The starting design was a 78-residue minibinder set against a bacterial maleamate amidohydrolase.

Target sequence: MKSSDVYQEKGFNKSFSLSAPFGLLLVDFCGAFVHGDALGGGNIAAAAARSVDLLRYARERCWPVAHAKIIFAMDKSDANVWAEKIPLLLTLTESNPEADFIRELQPAPDEFVVQKNVASAFWEGTLTGWLRYKHHVKTVVIAGCTTSGCVRASAVDAVSYGFRTVVITDCVGDRSIAAHEASLSDLKAKYSETLSISEFMSMTEATT

Starting binder sequence: MSRRERELLEEDEEVKRRAVRIILDAARRNPKAVSRRAAEELYRMVTGEEKEYGLRRPRREVREELEEAVEELLEILR

Predicted starting complex, target first:
């Protein structure tokens, strides 16, 4: 029995309405994840490519947009338990061009940038305040990589801060397709709405 | 093929074109930034030999276009 079947049988996977205002969060679409050897792979490049359309859609509607990237200090002074688990993360520094957003998903001047050295984009930073208090966002739309890692951690934290969330299933990716599928099942069951980009656009166009 | 099915196929084909363009342009700027493994995964994705990527198999003419681009990418990474 697939995990999604068990969730449905036990009464998980209930829906909530997605309310405007919307904000878009793009998680970790840097060169290292999109096309790098150690950190990339799977369907991440396809997710990044599809996210170009999602970003355009959000910008056309003047939604607030935030972009998260992983950055550790050059001197490793902010290395942490996560970097002990995944030492490769310490290569993601400001001097490494592959730690920066890919050209196709560069922030606009009025868009928010989250630099983090943890999985969640919401950890101990100002993203929550920027979305909630500056922009009055009620629903966070999430794209990025990896589905099982920073995407999942960010979605869970967004829910914990009281945002409604929607994960765009073809705009998130992981180097392991199995991890991607399992994480989407868990997100759908417990934390987020999950919609393809076409389903999401259809739903939000009906309310615009 | 229905109109809806053709539209979805064309959307997937455009995603594949864009994914190839992203990686090829990155390799042209800096070959060391792009893994050969990522290029080989891209090849499997664009040919439609692996259903696990969730993209529909491209039409023959589009597939040949994408294969040519990935062959250029693999040459850069030689």

All structures here, and all judgments of whether a mutation strengthened, weakened or preserved binding, were computed rather than measured.

The binder's first helix lay across a target helix. Binder D12 and R18 formed salt bridges with target R50 and D53, respectively, while binder V15 rested on target R50 and binder I22 against target A49, I102 and E104. Binder I23, A26, V34 and A38 surrounded target H35, which also made hydrogen bonds with the binder's loop backbone at A33 and S35. From the second helix, binder R37, E41 and M45 reached target D37, G41/G42 and A46, respectively, and binder Y53, in the following loop, met target N43.

Each candidate was made from, and compared with, the best design so far, called the template.

## Candidate 1

The variant carrying A33->V, R37->L and E52->Q showed a large loss in predicted affinity. It had no reliable pose from which to read contacts. Leucine could not keep the salt bridge that binder R37 had made with target D37, a possible cause, though the three mutations were not separated.

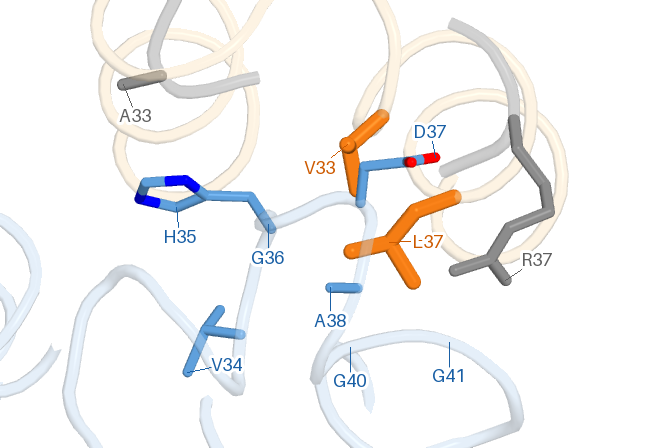
R37->L and A33->V are laid onto the template's pose near target H35 and D37, with old side chains gray, new ones orange and target residues blue. These views use one predicted model apiece and draw its polar contacts as dashes; a bond that most other predictions lack is treated as absent in the text.

## Candidate 2

After A33->S, the binder was predicted to hold the target about as tightly as the template did, and the mutation was not kept. Serine preserved both the hydrogen bond to target H35 and the contact with target E98. That bond came from the binder's backbone, which probably explains why the added hydroxyl mattered little.

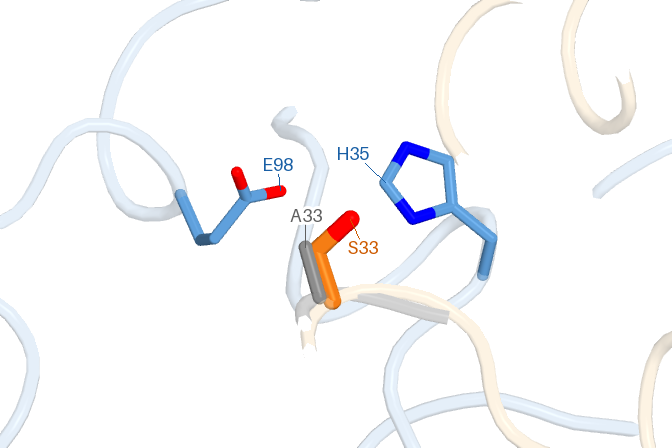
A33->S is shown with target H35 and E98.

## Candidate 3

Our calculations indicated that E11->Y, A38->S and E41->L together strongly disfavored complex formation. Binder Y11 gained packing on target R50 and a hydrogen bond to target D53. However, binder S38 only grazed target H35, and the hydrogen bonds from binder positions 41 and 37 to the target backbone at G42 and D37 disappeared. The loosening along this target loop apparently outweighed the new contacts.

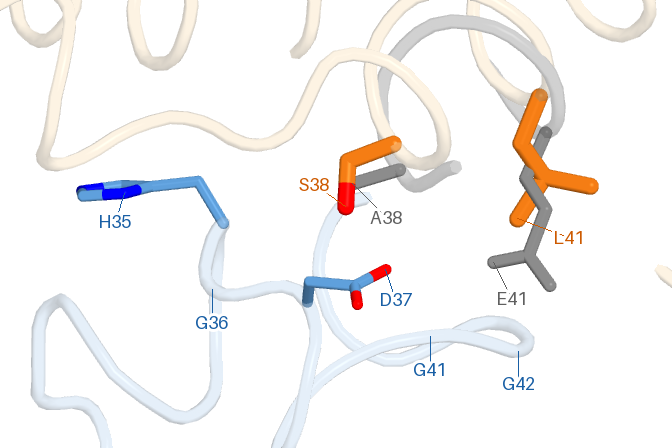
A38->S and E41->L are shown beside target H35, G36, D37, G41 and G42.

## Candidate 4

Combining D12->E, R18->Y and E52->V brought a large predicted loss of affinity. The binder took a different pose, with its Y18 against target V52 and E104 and its E12 and V52 making no lasting contact. The salt bridges to target R50 and D53 were both gone, suggesting that they had helped position the first helix.

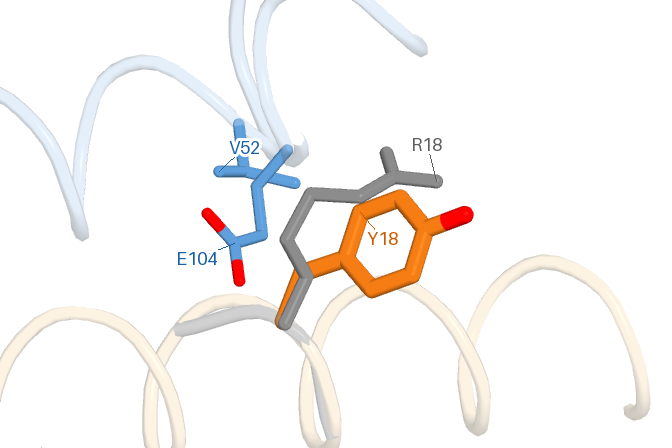
R18->Y is shown with target V52 and E104, the old binder laid onto the new pose.

## Candidate 5

With S35->Y, the binder was expected to grip the target far more loosely than the template did. Binder S35 had lain against target D37 and shared a backbone hydrogen bond with target H35. The variant could not be placed with confidence, perhaps because an aromatic ring did not fit where the two backbones came so close.

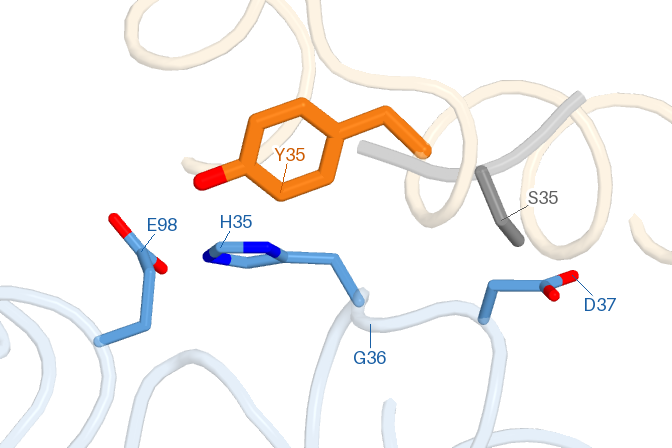
S35->Y is laid onto the template's pose beside target H35, G36, D37 and E98.

## Candidate 6

By our calculations, V15->E weighed heavily against complex formation. Binder V15 had packed against target R50, and no dependable pose emerged with glutamate there. Although an acid might seem a natural partner for arginine, this position probably needed a nonpolar surface, and partly burying a charge is costly.

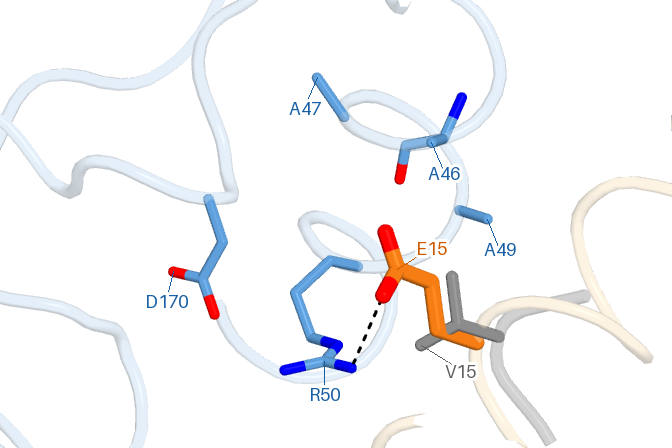
V15->E is shown near target A46, A49 and R50.

## Candidate 7

The A38->R variant gained predicted affinity and became the template. Alanine had touched only target H35, whereas arginine also extended along target G36, G40 and G41 and hydrogen-bonded to the backbone of target D37. Glycines leave a loop's backbone exposed, which plausibly suited a long hydrogen-bond donor. Nearby, binder S35 traded its backbone bond with target H35 for a hydrogen bond to target D37, and binder R37 lost its bond to that aspartate's backbone.

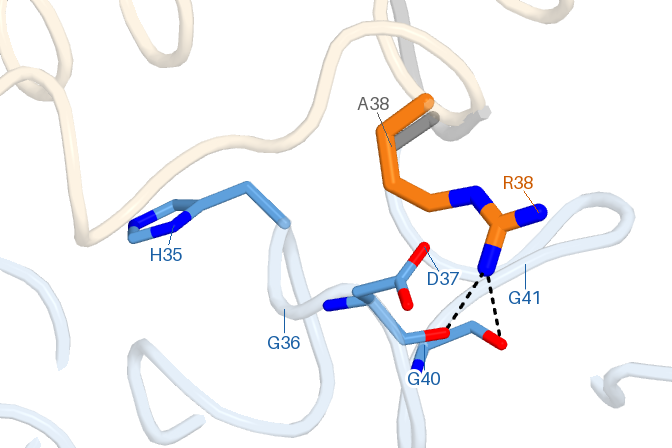
A38->R is shown with target H35, G36, D37, G40 and G41.

## Candidate 8

After D12->Q, I22->Q and R38->Y, the modelled hold on the target was much weaker than the template's. No convincing pose was found. The mutations removed the charge paired with target R50, put a polar group where isoleucine had met target A49 and I102, and replaced the arginine lying along the glycine-rich loop. Any of these could have contributed.

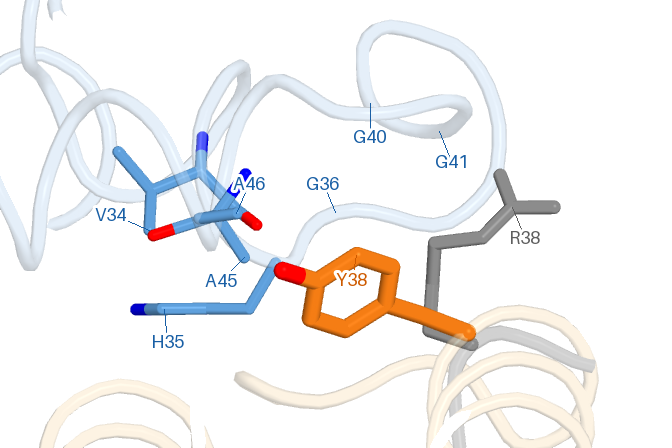
R38->Y is laid onto the template's pose near target H35, G36, G40 and G41.

## Candidate 9

Our calculations indicated that A33->T was neutral toward complex formation, so the template kept alanine. Like serine, threonine retained the backbone hydrogen bond to target H35 and the packing against target E98. The position seemed tolerant of small side chains, even a branched one.

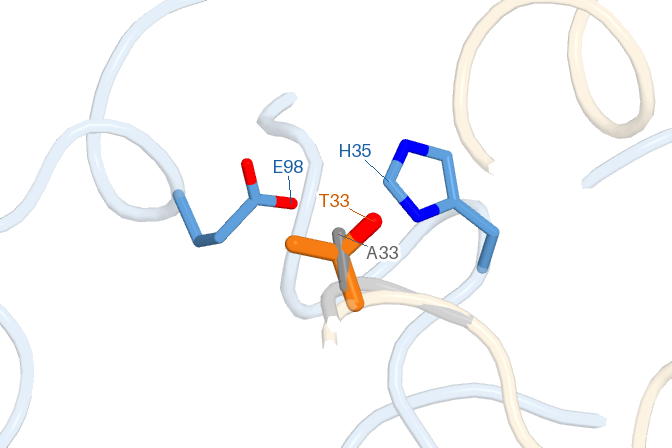
A33->T is shown with target H35 and E98.

## Candidate 10

The variant with I23->F, K32->R and E52->K gained predicted affinity, and all three mutations joined R38 in the template. Binder F23 kept the contact with target H35 and also reached target A45. Binder K52 stayed against target I177 and added a hydrogen bond from its own backbone to target N43, while binder R32, like the lysine before it, had no steady partner.

Elsewhere, binder V15 picked up target A49 and binder Y53 picked up target A46, though binder R38 lost its bond to target D37 and binder E41 largely let go of target G41 and G42. The broader aromatic surface and the better-seated loop were both plausible sources of the gain, but neither was tested alone.

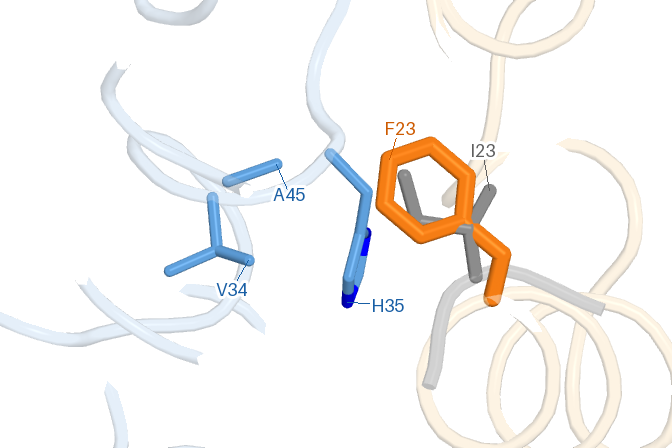
I23->F is shown with target V34, H35 and A45.

## Candidate 11

After E41->N, the binder was predicted to hold on more loosely than the template did. Binder E41 had only brushed target G41 and G42, and the shorter asparagine made no stable contact. Binder K52 also lost its bond to target N43, and binder Y53 its packing on target A46, so the cost may have arisen indirectly through that binder loop.

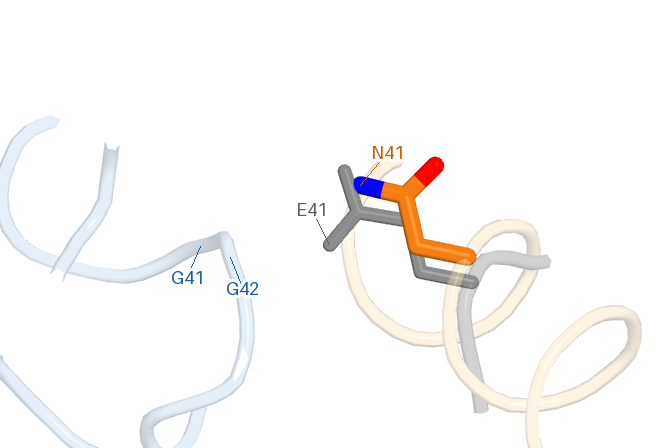
E41->N is shown with target G41 and G42.

## Candidate 12

The calculations showed A19->Y strongly disfavoring the complex. Alanine had scarcely touched target A49, whereas tyrosine packed against target A45 and A46. Meanwhile, binder R38 gave up its packing on target G36, G40 and G41 and bonded instead to the target backbone from V34 to G36. The ring may have acted as a wedge, making contacts of its own while disturbing the fit nearby.

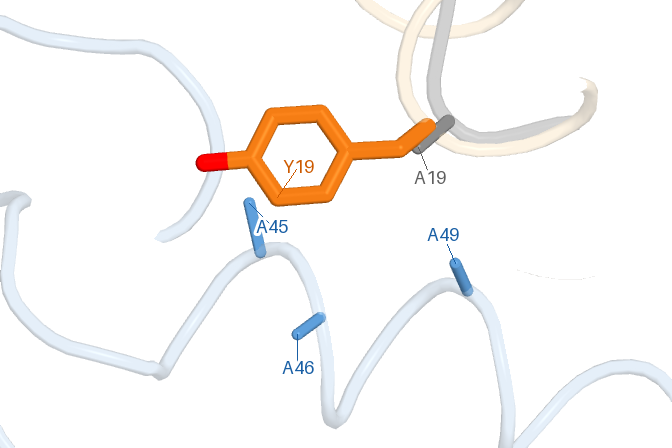
A19->Y is shown with target A45, A46 and A49.

## Candidate 13

The R37->Q variant was on a par with the template in predicted affinity and was not carried forward. By this stage binder R37 only skimmed target D37, as did glutamine, so there was probably little for its charge to contribute. Binder S35 recovered its backbone bond with target H35, without evident benefit.

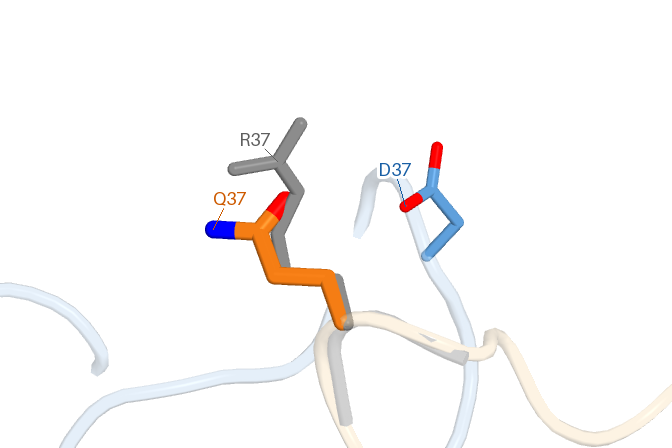
R37->Q is shown with target D37.

## Candidate 14

Following R18->E, I22->R and K52->L, the computed grip on the target was far looser than the template's. The variant had no trustworthy pose. In the template's arrangement, binder E18 would have faced the like charge of target D53, and binder R22 would have brought a charge against nonpolar target A49 and I102. Both looked unfavorable, but their effects could not be separated from that of K52->L.

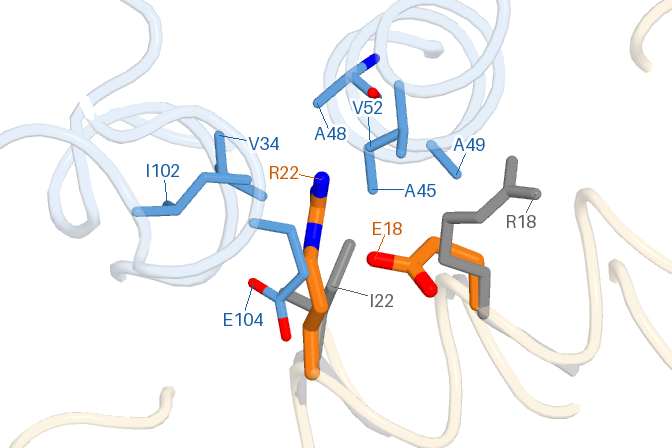
I22->R and R18->E are laid onto the template's pose near target A49, V52, I102 and E104.

## Candidate 15

Our calculations indicated that V15->A, R29->A and Y53->F made complex formation much less favorable. Binder A15 kept target R50 but lost A49, and binder F53 left target A46 to lie against target G42, N43, S176, I177 and H180. Binder K52 lost its bond to target N43, and binder R38 slipped off target H35 and G36. Removing binder R29 from beside the like-charged target R103 evidently did not compensate, nor did renewed contacts by binder S35, R38 and E41.

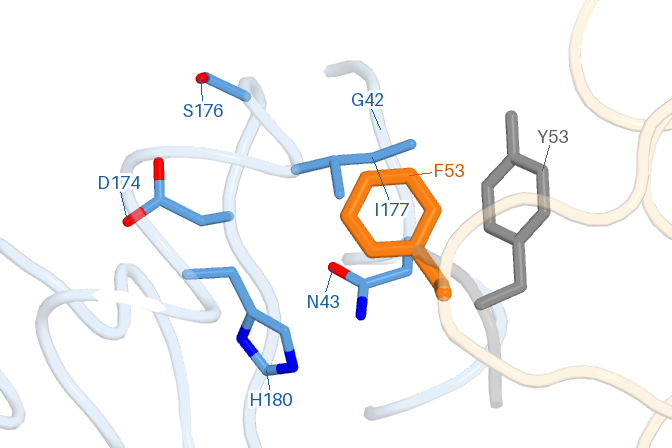
Y53->F is shown with target G42, N43, S176, I177 and H180, the old binder laid onto the new pose.

## Candidate 16

Together, E11->I, E41->R and G54->S produced a large drop in predicted affinity. Binder position 11 still made only glancing contact with target R50, while positions 41 and 54 lost their faint contacts with target G41/G42 and R50. These small changes explained little. More telling, perhaps, were the contacts lost by binder V15, K52 and Y53 with target A49, N43 and A46, respectively.

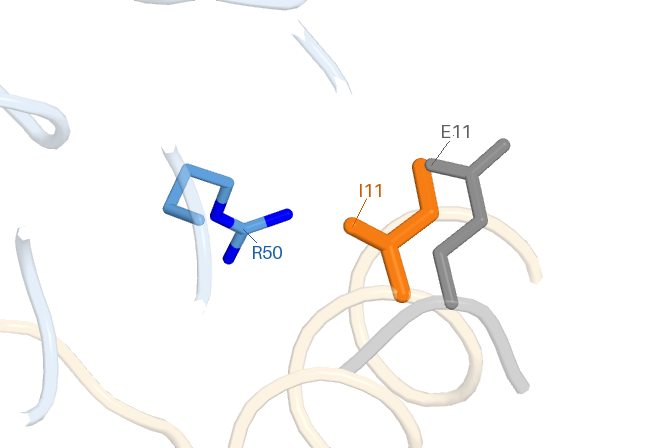
E11->I is shown with target R50.

## Candidate 17

After V15->L, the binder was expected to hold the target less tightly than the template did. Leucine touched target A49 and R50 just as valine had, but binder K52 lost its bond to target N43 and binder Y53 its packing on target A46. The longer side chain may have nudged that binder loop out of place.

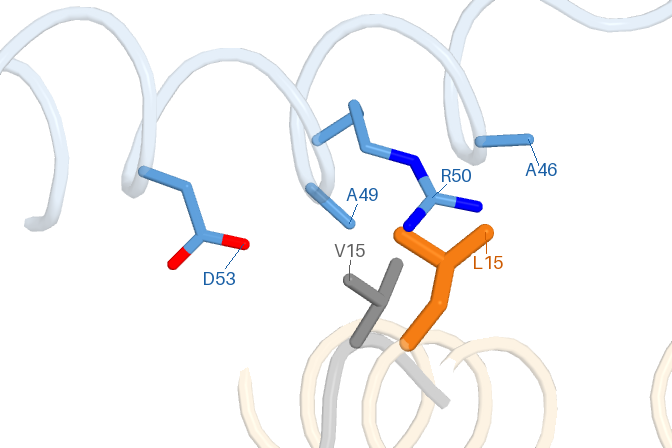
V15->L is shown with target A46, A49, R50 and D53.

## The final design

Candidate 10 was the best overall, carrying I23->F, K32->R, A38->R and E52->K. Its predicted binding was far better than the starting design's, and its interface was modelled with confidence.

Final binder sequence: MSRRERELLEEDEEVKRRAVRIFLDAARRNPRAVSRRRAEELYRMVTGEEKKYGLRRPRREVREELEEAVEELLEILR

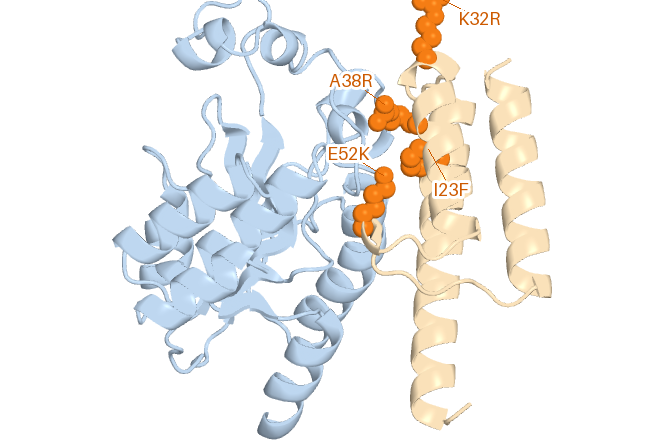
The whole final complex is shown with the target pale blue, the binder pale orange and side chains that differ from the start as orange spheres.

On the first helix, the predictions favored keeping an acid at binder position 12 for target R50, arginine at 18 for target D53, and a nonpolar side chain at 22 for target A49 and I102, although these were only changed alongside other mutations. Single mutations supported compact nonpolar residues between them, with valine preferred to leucine or glutamate at 15 and alanine to tyrosine at 19.

Around target H35, the favored binder had a nonpolar rim of F23, A26 and V34, a small serine at 35, and arginine at 38 stretching along the target's glycine-rich loop to bond with the backbone of target G40. That arginine was the only gain traced to a single mutation. Binder position 33 accepted serine or threonine, and 37 accepted glutamine in the final template.

The predictions also favored retaining binder E41 and keeping binder K52 and Y53 seated on target N43 and A46, contacts that several weaker candidates lost. They argued against charges at the nonpolar positions, removal of the first helix's salt bridges, and added bulk at binder positions 15, 19 and 35, even when a larger side chain made new contacts.